# Reshaping a nanobody against Abl interactor 1

Target, Abl interactor 1: MAELQMLLDEEIPAGKRALVESYQNLTRVADYCENNYVQAEDKRKALEETKAYTTQSLASVAYQINALANNVLQLLDIQASIYFSTQTSSQ

Starting nanobody, numbered sequentially along the chain: QVQLVESGGGLVQAGGSLRLACIASGRTSSLKAMAWFRQAPGKEREFVAAITLPFGFAYYGESVKGRFTISRDNAKNTVYLQMNRLKPEDTAVYFCAAAGSVTLELSREEKYDFWGQGTQVTVSS

In silico complex, binder last:
């Protein structure tokens, strides 16, 4: 089954790697925002940048979770189809 | 005040690979995202991939997910699109775009302030 092979070998592992990279990037965002606020002369501008980057970072994580969840749902649908076919054939 | 120049396009057989580059020049320190869009003849421009700057969050269009990878170099002035397992449906002019403001809507072409002239990618069967 080409769909199953793509999910197991390529799409799900890629989604996992993307989520791990997003986690690592969140750490860099947190460090940047903390330093930027502490050193800023214009605290209002620094807070607006923090809001923008925090929102963008959280949206990225949500995007990666949704993509991975969709792949897992496809996997479950394929497994159900295989189960049905196996049950039918053995009768 | 930002110029984008694409390179790396060409003719390739189905199943092959290409790597596009987009070199940004000018006031590049203000850029918050760079992206690739593509337009096939008679079709609307389609989002391919985007990467946020400086932190590097990557986004992909559904039709290229798992096959294309967007990345940047250490200097952050160049963004790459690695295109693997190319299909005839990937044939298009590929445009580099860049945004000067942070946006959540990275797939929307209206959010990008600067555009390259495009590079042709042709995938033969």

Every structure and binding effect described here is predicted by computation, not measured.

## 1. V102Y

What does V102Y, in the binder's CDR3 loop, do?

Result: Computed binding is about unchanged. Binder Val102 rests against target Gln56, whereas the larger tyrosine reaches target Ala52 and Tyr53, apparently an even trade. The starting design remains the parent sequence, the one on which the next mutant is built.

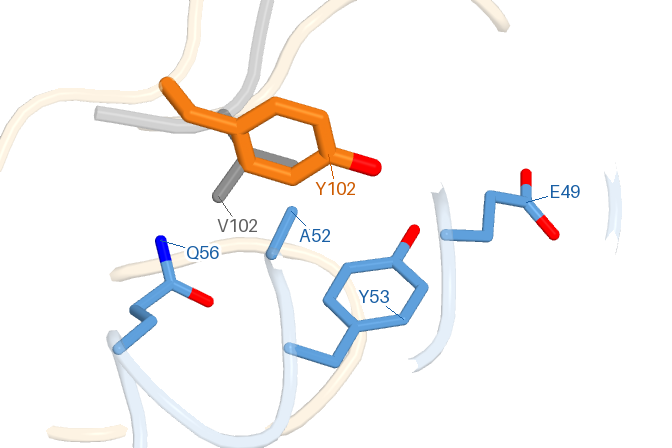
V102Y, with the old side chain gray, the new one orange, and target residues including Ala52, Tyr53 and Gln56 blue. Throughout, dashed lines are the polar contacts of just the one model drawn; a bond that most other predictions lack is treated as absent in the text.

## 2. P54K and F55W

How do the CDR2 swaps P54K and F55W fare together?

Result: This is a predicted loss. In the parent sequence, Pro54 touches target Tyr53, and Phe55 nestles among target Arg28, Val29, Tyr32 and Tyr53. The mutant cannot be placed reliably on the target, so its contacts are unknown, and neither swap can be singled out.

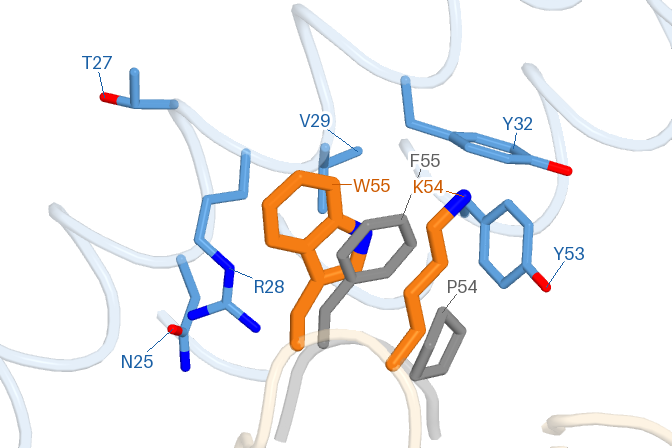
P54K and F55W overlaid on the parent pose, near target Arg28, Tyr32 and Tyr53.

## 3. T52I

What follows from T52I in CDR2?

Result: Computed binding goes down. Binder Thr52 lies against target Gln56, and the mutant has no dependable pose. Isoleucine adds bulk and removes a hydroxyl, which may suit that polar neighbour less well.

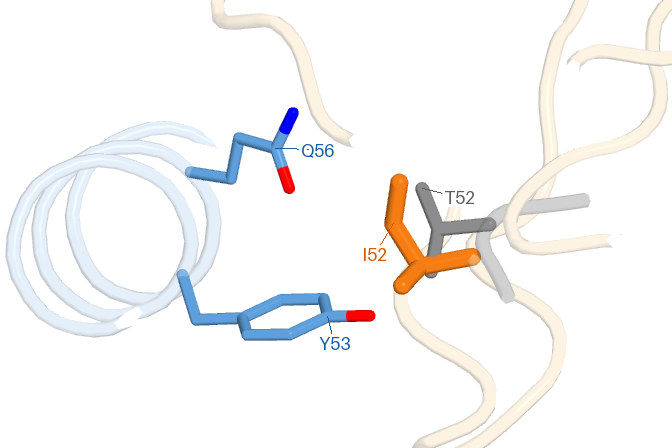
T52I beside target Tyr53 and Gln56.

## 4. F55W and V102Y

What happens when F55W is paired with V102Y?

Result: The pair gives a predicted gain and enters the parent sequence. Binder Trp55 covers the same target residues as phenylalanine, while Tyr102 meets target Ala52 and Tyr53. Backbone hydrogen bonds from binder positions 55, 56 and 58 disappear, so the contacts do not readily explain the gain. Since V102Y alone is neutral, tryptophan seems to help here, by itself or with the tyrosine.

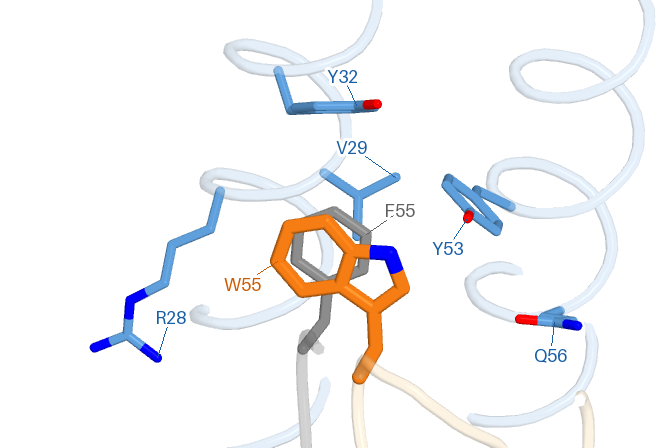
F55W among target Arg28, Val29, Tyr32 and Tyr53.

## 5. P54I, W55F and K111E

How does the binder respond to P54I and W55F in CDR2, plus K111E in CDR3?

Result: It is expected to be a much weaker binder. The parent's Pro54 and Trp55 both touch target Tyr53, while its Lys111 has no steady partner. No trustworthy pose emerges for the mutant. Losing proline's rigid ring could loosen CDR2, but the swaps cannot be separated.

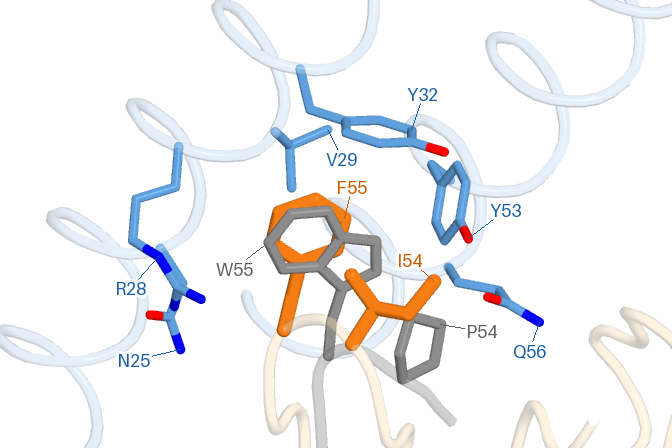
P54I and W55F near target Val29, Tyr32 and Tyr53.

## 6. Y102T

What is the effect of Y102T in CDR3?

Result: Computed binding falls sharply. Binder Tyr102 lies against target Ala52 and Tyr53. Threonine is probably too short to cover that surface, although the mutant's placement is too uncertain to confirm this.

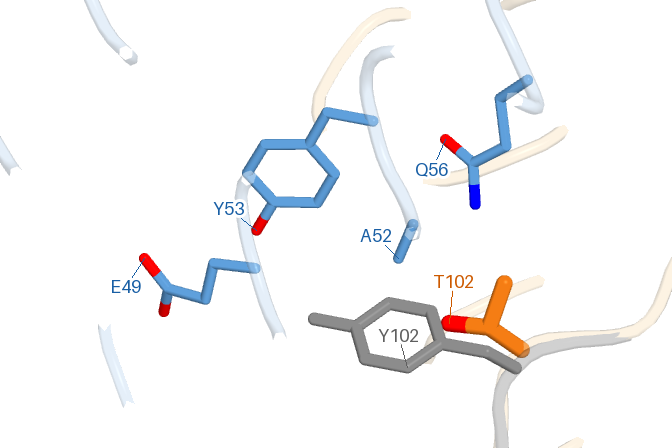
Y102T overlaid on the parent pose, beside target Ala52 and Tyr53.

## 7. T52S, Y102W and L104I

Each of T52S, Y102W and L104I stays within a chemical family. What do they do together?

Result: They bring a large predicted loss, with no reliable pose. In the parent sequence, Thr52 meets target Gln56, Tyr102 meets target Ala52 and Tyr53, and Leu104 meets target Thr55. Similar chemistry does not ensure similar shape, and any of these swaps might spoil the fit along this helix.

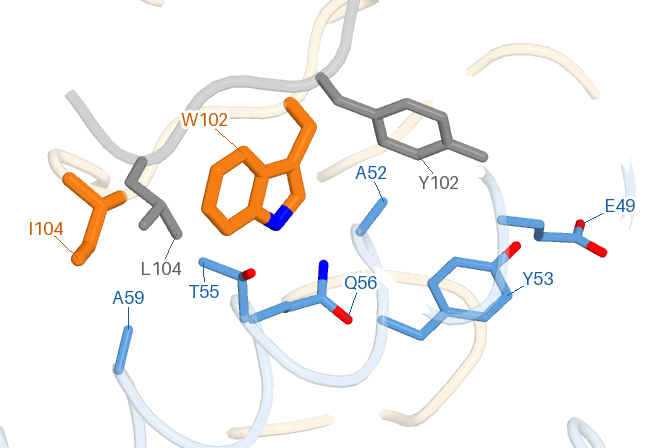
Y102W and L104I near target Ala52, Tyr53 and Thr55.

## 8. Y59N and S101E

What comes of Y59N in CDR2 with S101E in CDR3?

Result: Computed binding drops steeply. Binder Tyr59 hydrogen-bonds to the backbone of target Ser60 and leans on target Tyr63, while binder Ser101 has no lasting contact. The mutant's arrangement is unresolved, so this pair alone cannot show whether the lost ring or the added charge matters.

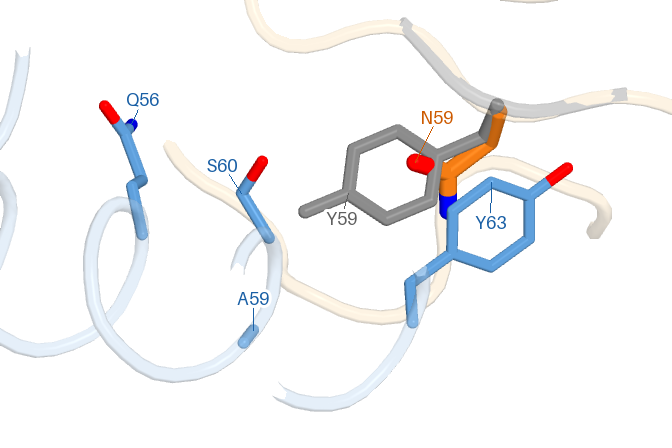
Y59N overlaid on the parent pose, near target Ser60 and Tyr63.

## 9. A33V, Y59N and S107T

What if Y59N comes with A33V in CDR1 and S107T in CDR3?

Result: This mutant is expected to be a much stronger binder and becomes the parent sequence. Binder Asn59 keeps tyrosine's contacts with the target's Ser60 backbone and Tyr63, and its small amide adds another hydrogen bond to Ser60. Binder Thr107, a methyl group larger than serine, now reaches target Tyr63. Binder position 33 has no steady contact before or after, while Trp55 gains a backbone hydrogen bond to target Asn25.

No single swap can take the credit. Still, Asn59 is acceptable here, which casts suspicion on S101E in mutant 8.

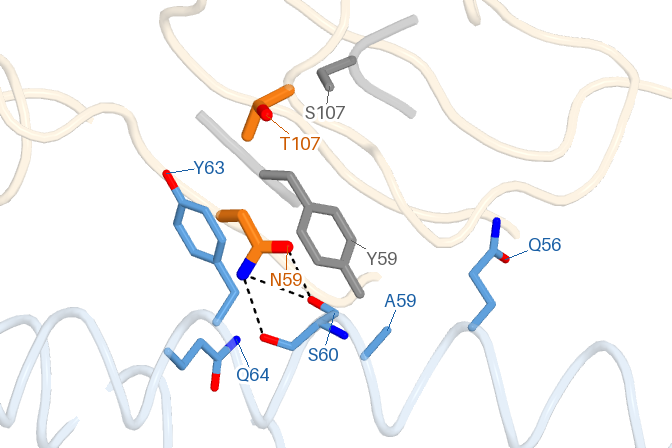
Y59N and S107T beside target Ser60 and Tyr63.

## 10. W55F, N59Y and Y102V

What happens when W55F, N59Y and Y102V restore three starting residues?

Result: A large predicted loss follows, and the mutant finds no convincing pose. The swaps remove the binder's amide at target Ser60 and its ring at target Ala52, Tyr53 and Gln56, and shrink the ring beside target Tyr32. Their separate shares are unknown.

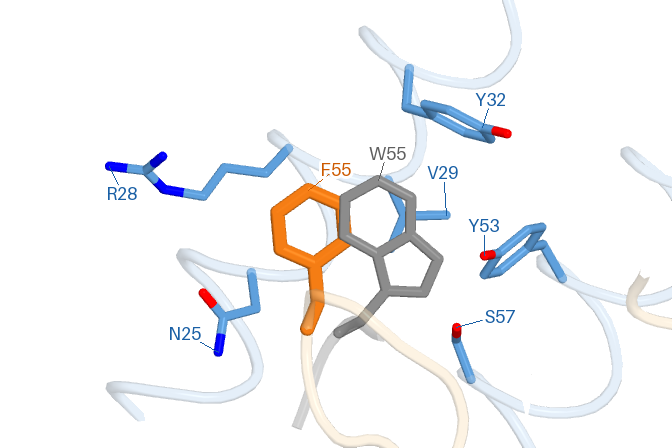
W55F near target Asn25, Arg28, Tyr32 and Tyr53.

## 11. W55I and L106Q

How do W55I in CDR2 and L106Q in CDR3 fare?

Result: Computed binding goes far down. Binder Trp55 spans target Arg28, Val29, Tyr32 and Tyr53, whereas binder Leu106 only grazes target Gln56 and Ser60. Isoleucine may be a poor substitute for a broad, flat ring, but the pose is uncertain and L106Q could also contribute.

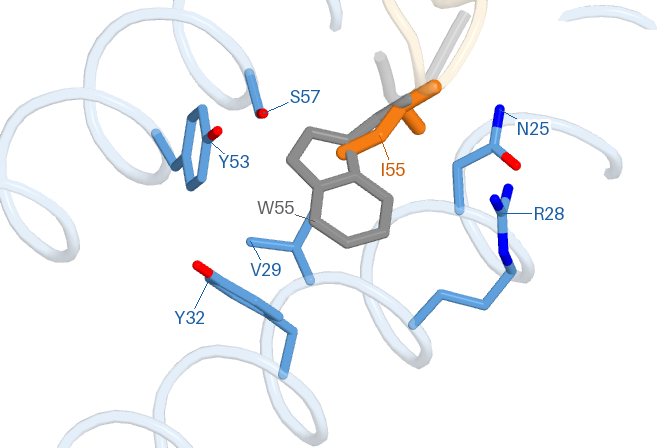
W55I overlaid on the parent pose, among target Arg28, Val29, Tyr32 and Tyr53.

## 12. P54K

What does P54K do by itself?

Result: The predicted loss is large. Binder Pro54 sits against target Tyr53, and the lysine mutant cannot be positioned with confidence. Proline likely provides both a compact nonpolar contact and a restraint on CDR2 that a flexible, charged residue lacks.

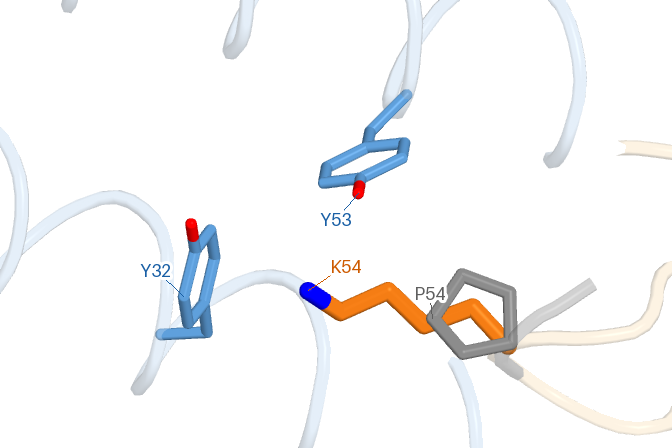
P54K overlaid on the parent pose, beside target Tyr32 and Tyr53.

## 13. W55F

What does W55F do by itself?

Result: Computed binding goes up, and the swap joins the parent sequence. Binder Phe55 retains the packing against target Arg28, Val29, Tyr32 and Tyr53. Its backbone now hydrogen-bonds to target Arg28 as well as Asn25, and binder Gly56 regains its backbone bond to that asparagine.

The smaller ring may let the loop settle better. Mutant 4 points the other way, so the preferred ring seems to depend on the rest of the binder.

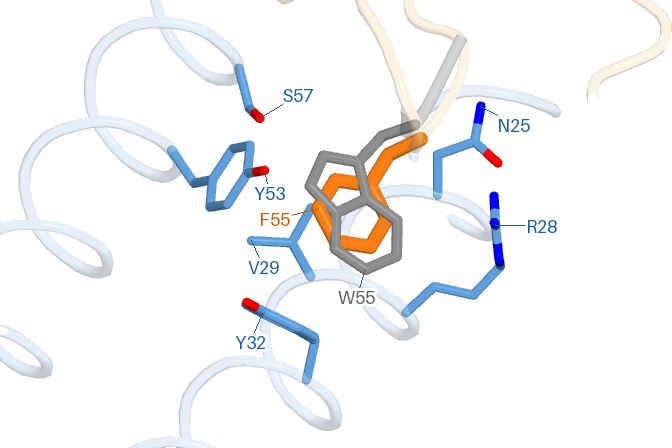
W55F with target Asn25, Arg28, Val29, Tyr32 and Tyr53.

## 14. M34T, Y102V and K111E

What is the effect of M34T in CDR1 with Y102V and K111E in CDR3?

Result: A much weaker binder is expected, and no clear pose emerges. Of the three binder residues replaced, only Tyr102 steadily touches the target, at Ala52 and Tyr53. Losing its ring is a plausible cause, as in mutant 6, though the other swaps could affect folding or charge balance.

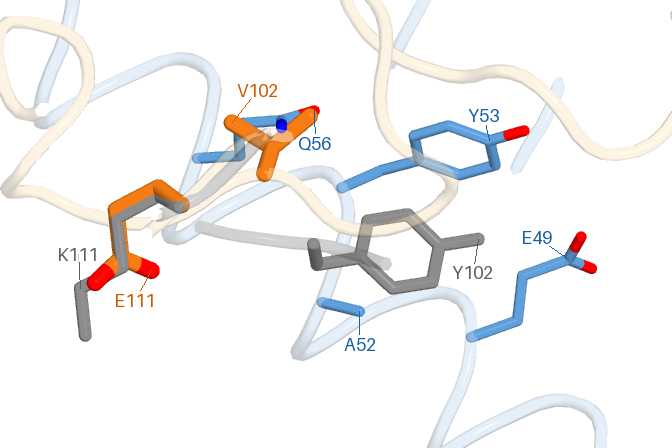
Y102V and K111E overlaid on the parent pose, with target Glu49, Ala52 and Tyr53.

## 15. T52I

How does T52I behave in the present parent sequence?

Result: It produces a large predicted loss. Binder Ile52 still touches target Gln56, but its neighbours' contacts shift. Binder Phe55 loses target Tyr53 and trades its backbone hydrogen bond to target Asn25 for simple packing. Binder Phe57 loses target Ser60, while Tyr102 picks up target Gln56. The bulkier side chain appears to disturb how CDR2 sits.

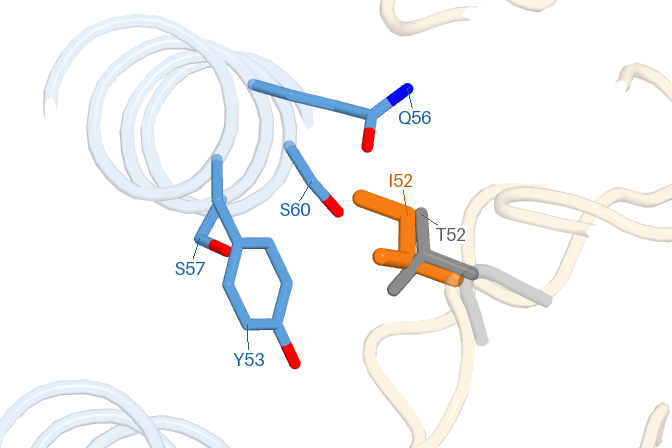
T52I near target Tyr53, Gln56 and Ser60.

## 16. P54K, F55W and S101E

What do P54K, F55W and S101E do in combination?

Result: Computed binding falls a long way, leaving no credible pose. The parent's Pro54 and Phe55 both contact target Tyr53, and its Ser101 just brushes target Gln56. Mutants 12 and 13 give reason to suspect both CDR2 swaps, while the glutamate's part remains unclear.

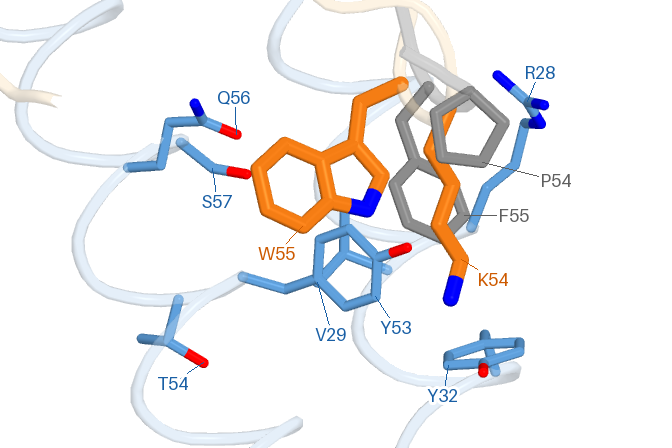
P54K and F55W overlaid on the parent pose, near target Arg28, Tyr32 and Tyr53.

## What this target wants from a binder

The best design is mutant 13, which carries A33V, Y59N, V102Y and S107T. It has a confidently modelled interface and is expected to be a much stronger binder than the starting nanobody.

Final sequence: QVQLVESGGGLVQAGGSLRLACIASGRTSSLKVMAWFRQAPGKEREFVAAITLPFGFANYGESVKGRFTISRDNAKNTVYLQMNRLKPEDTAVYFCAAAGSYTLELTREEKYDFWGQGTQVTVSS

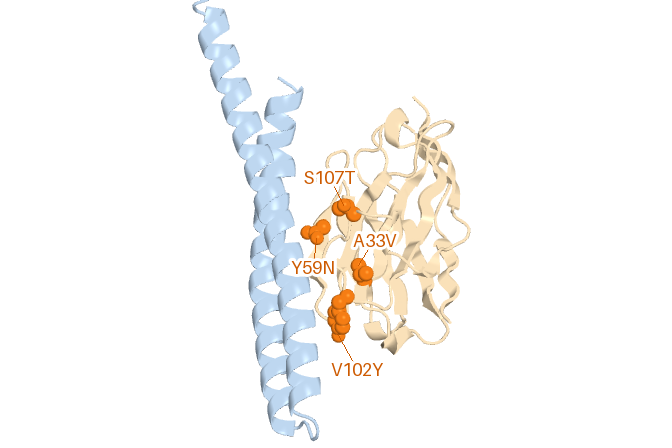
The whole final complex, with the target pale blue, the binder pale orange and side chains that differ from the start as orange spheres.

The predictions favor a CDR2 that fits closely against the target's helices: small, polar Thr52 at target Gln56, rigid Pro54 at target Tyr53, and an aromatic residue at 55 among target Arg28, Val29, Tyr32 and Tyr53. Phenylalanine is preferred there in the final setting. Binder Phe57 also packs broadly, and framework Arg85 forms a salt bridge with target Glu10, but neither is tested by a swap.

In CDR3, the predictions favor keeping Tyr102 against target Ala52 and Tyr53, although it is neutral when first introduced alone. They also favor binder Asn59 at target Ser60 and Thr107 at target Tyr63, supported only as a set with binder Val33.

They argue against isoleucine at binder position 52, lysine at 54 and threonine at 102. Glutamate at 101 or 111 and a nonaromatic residue at 55 also accompany predicted losses, but always alongside other swaps, so those warnings are less certain.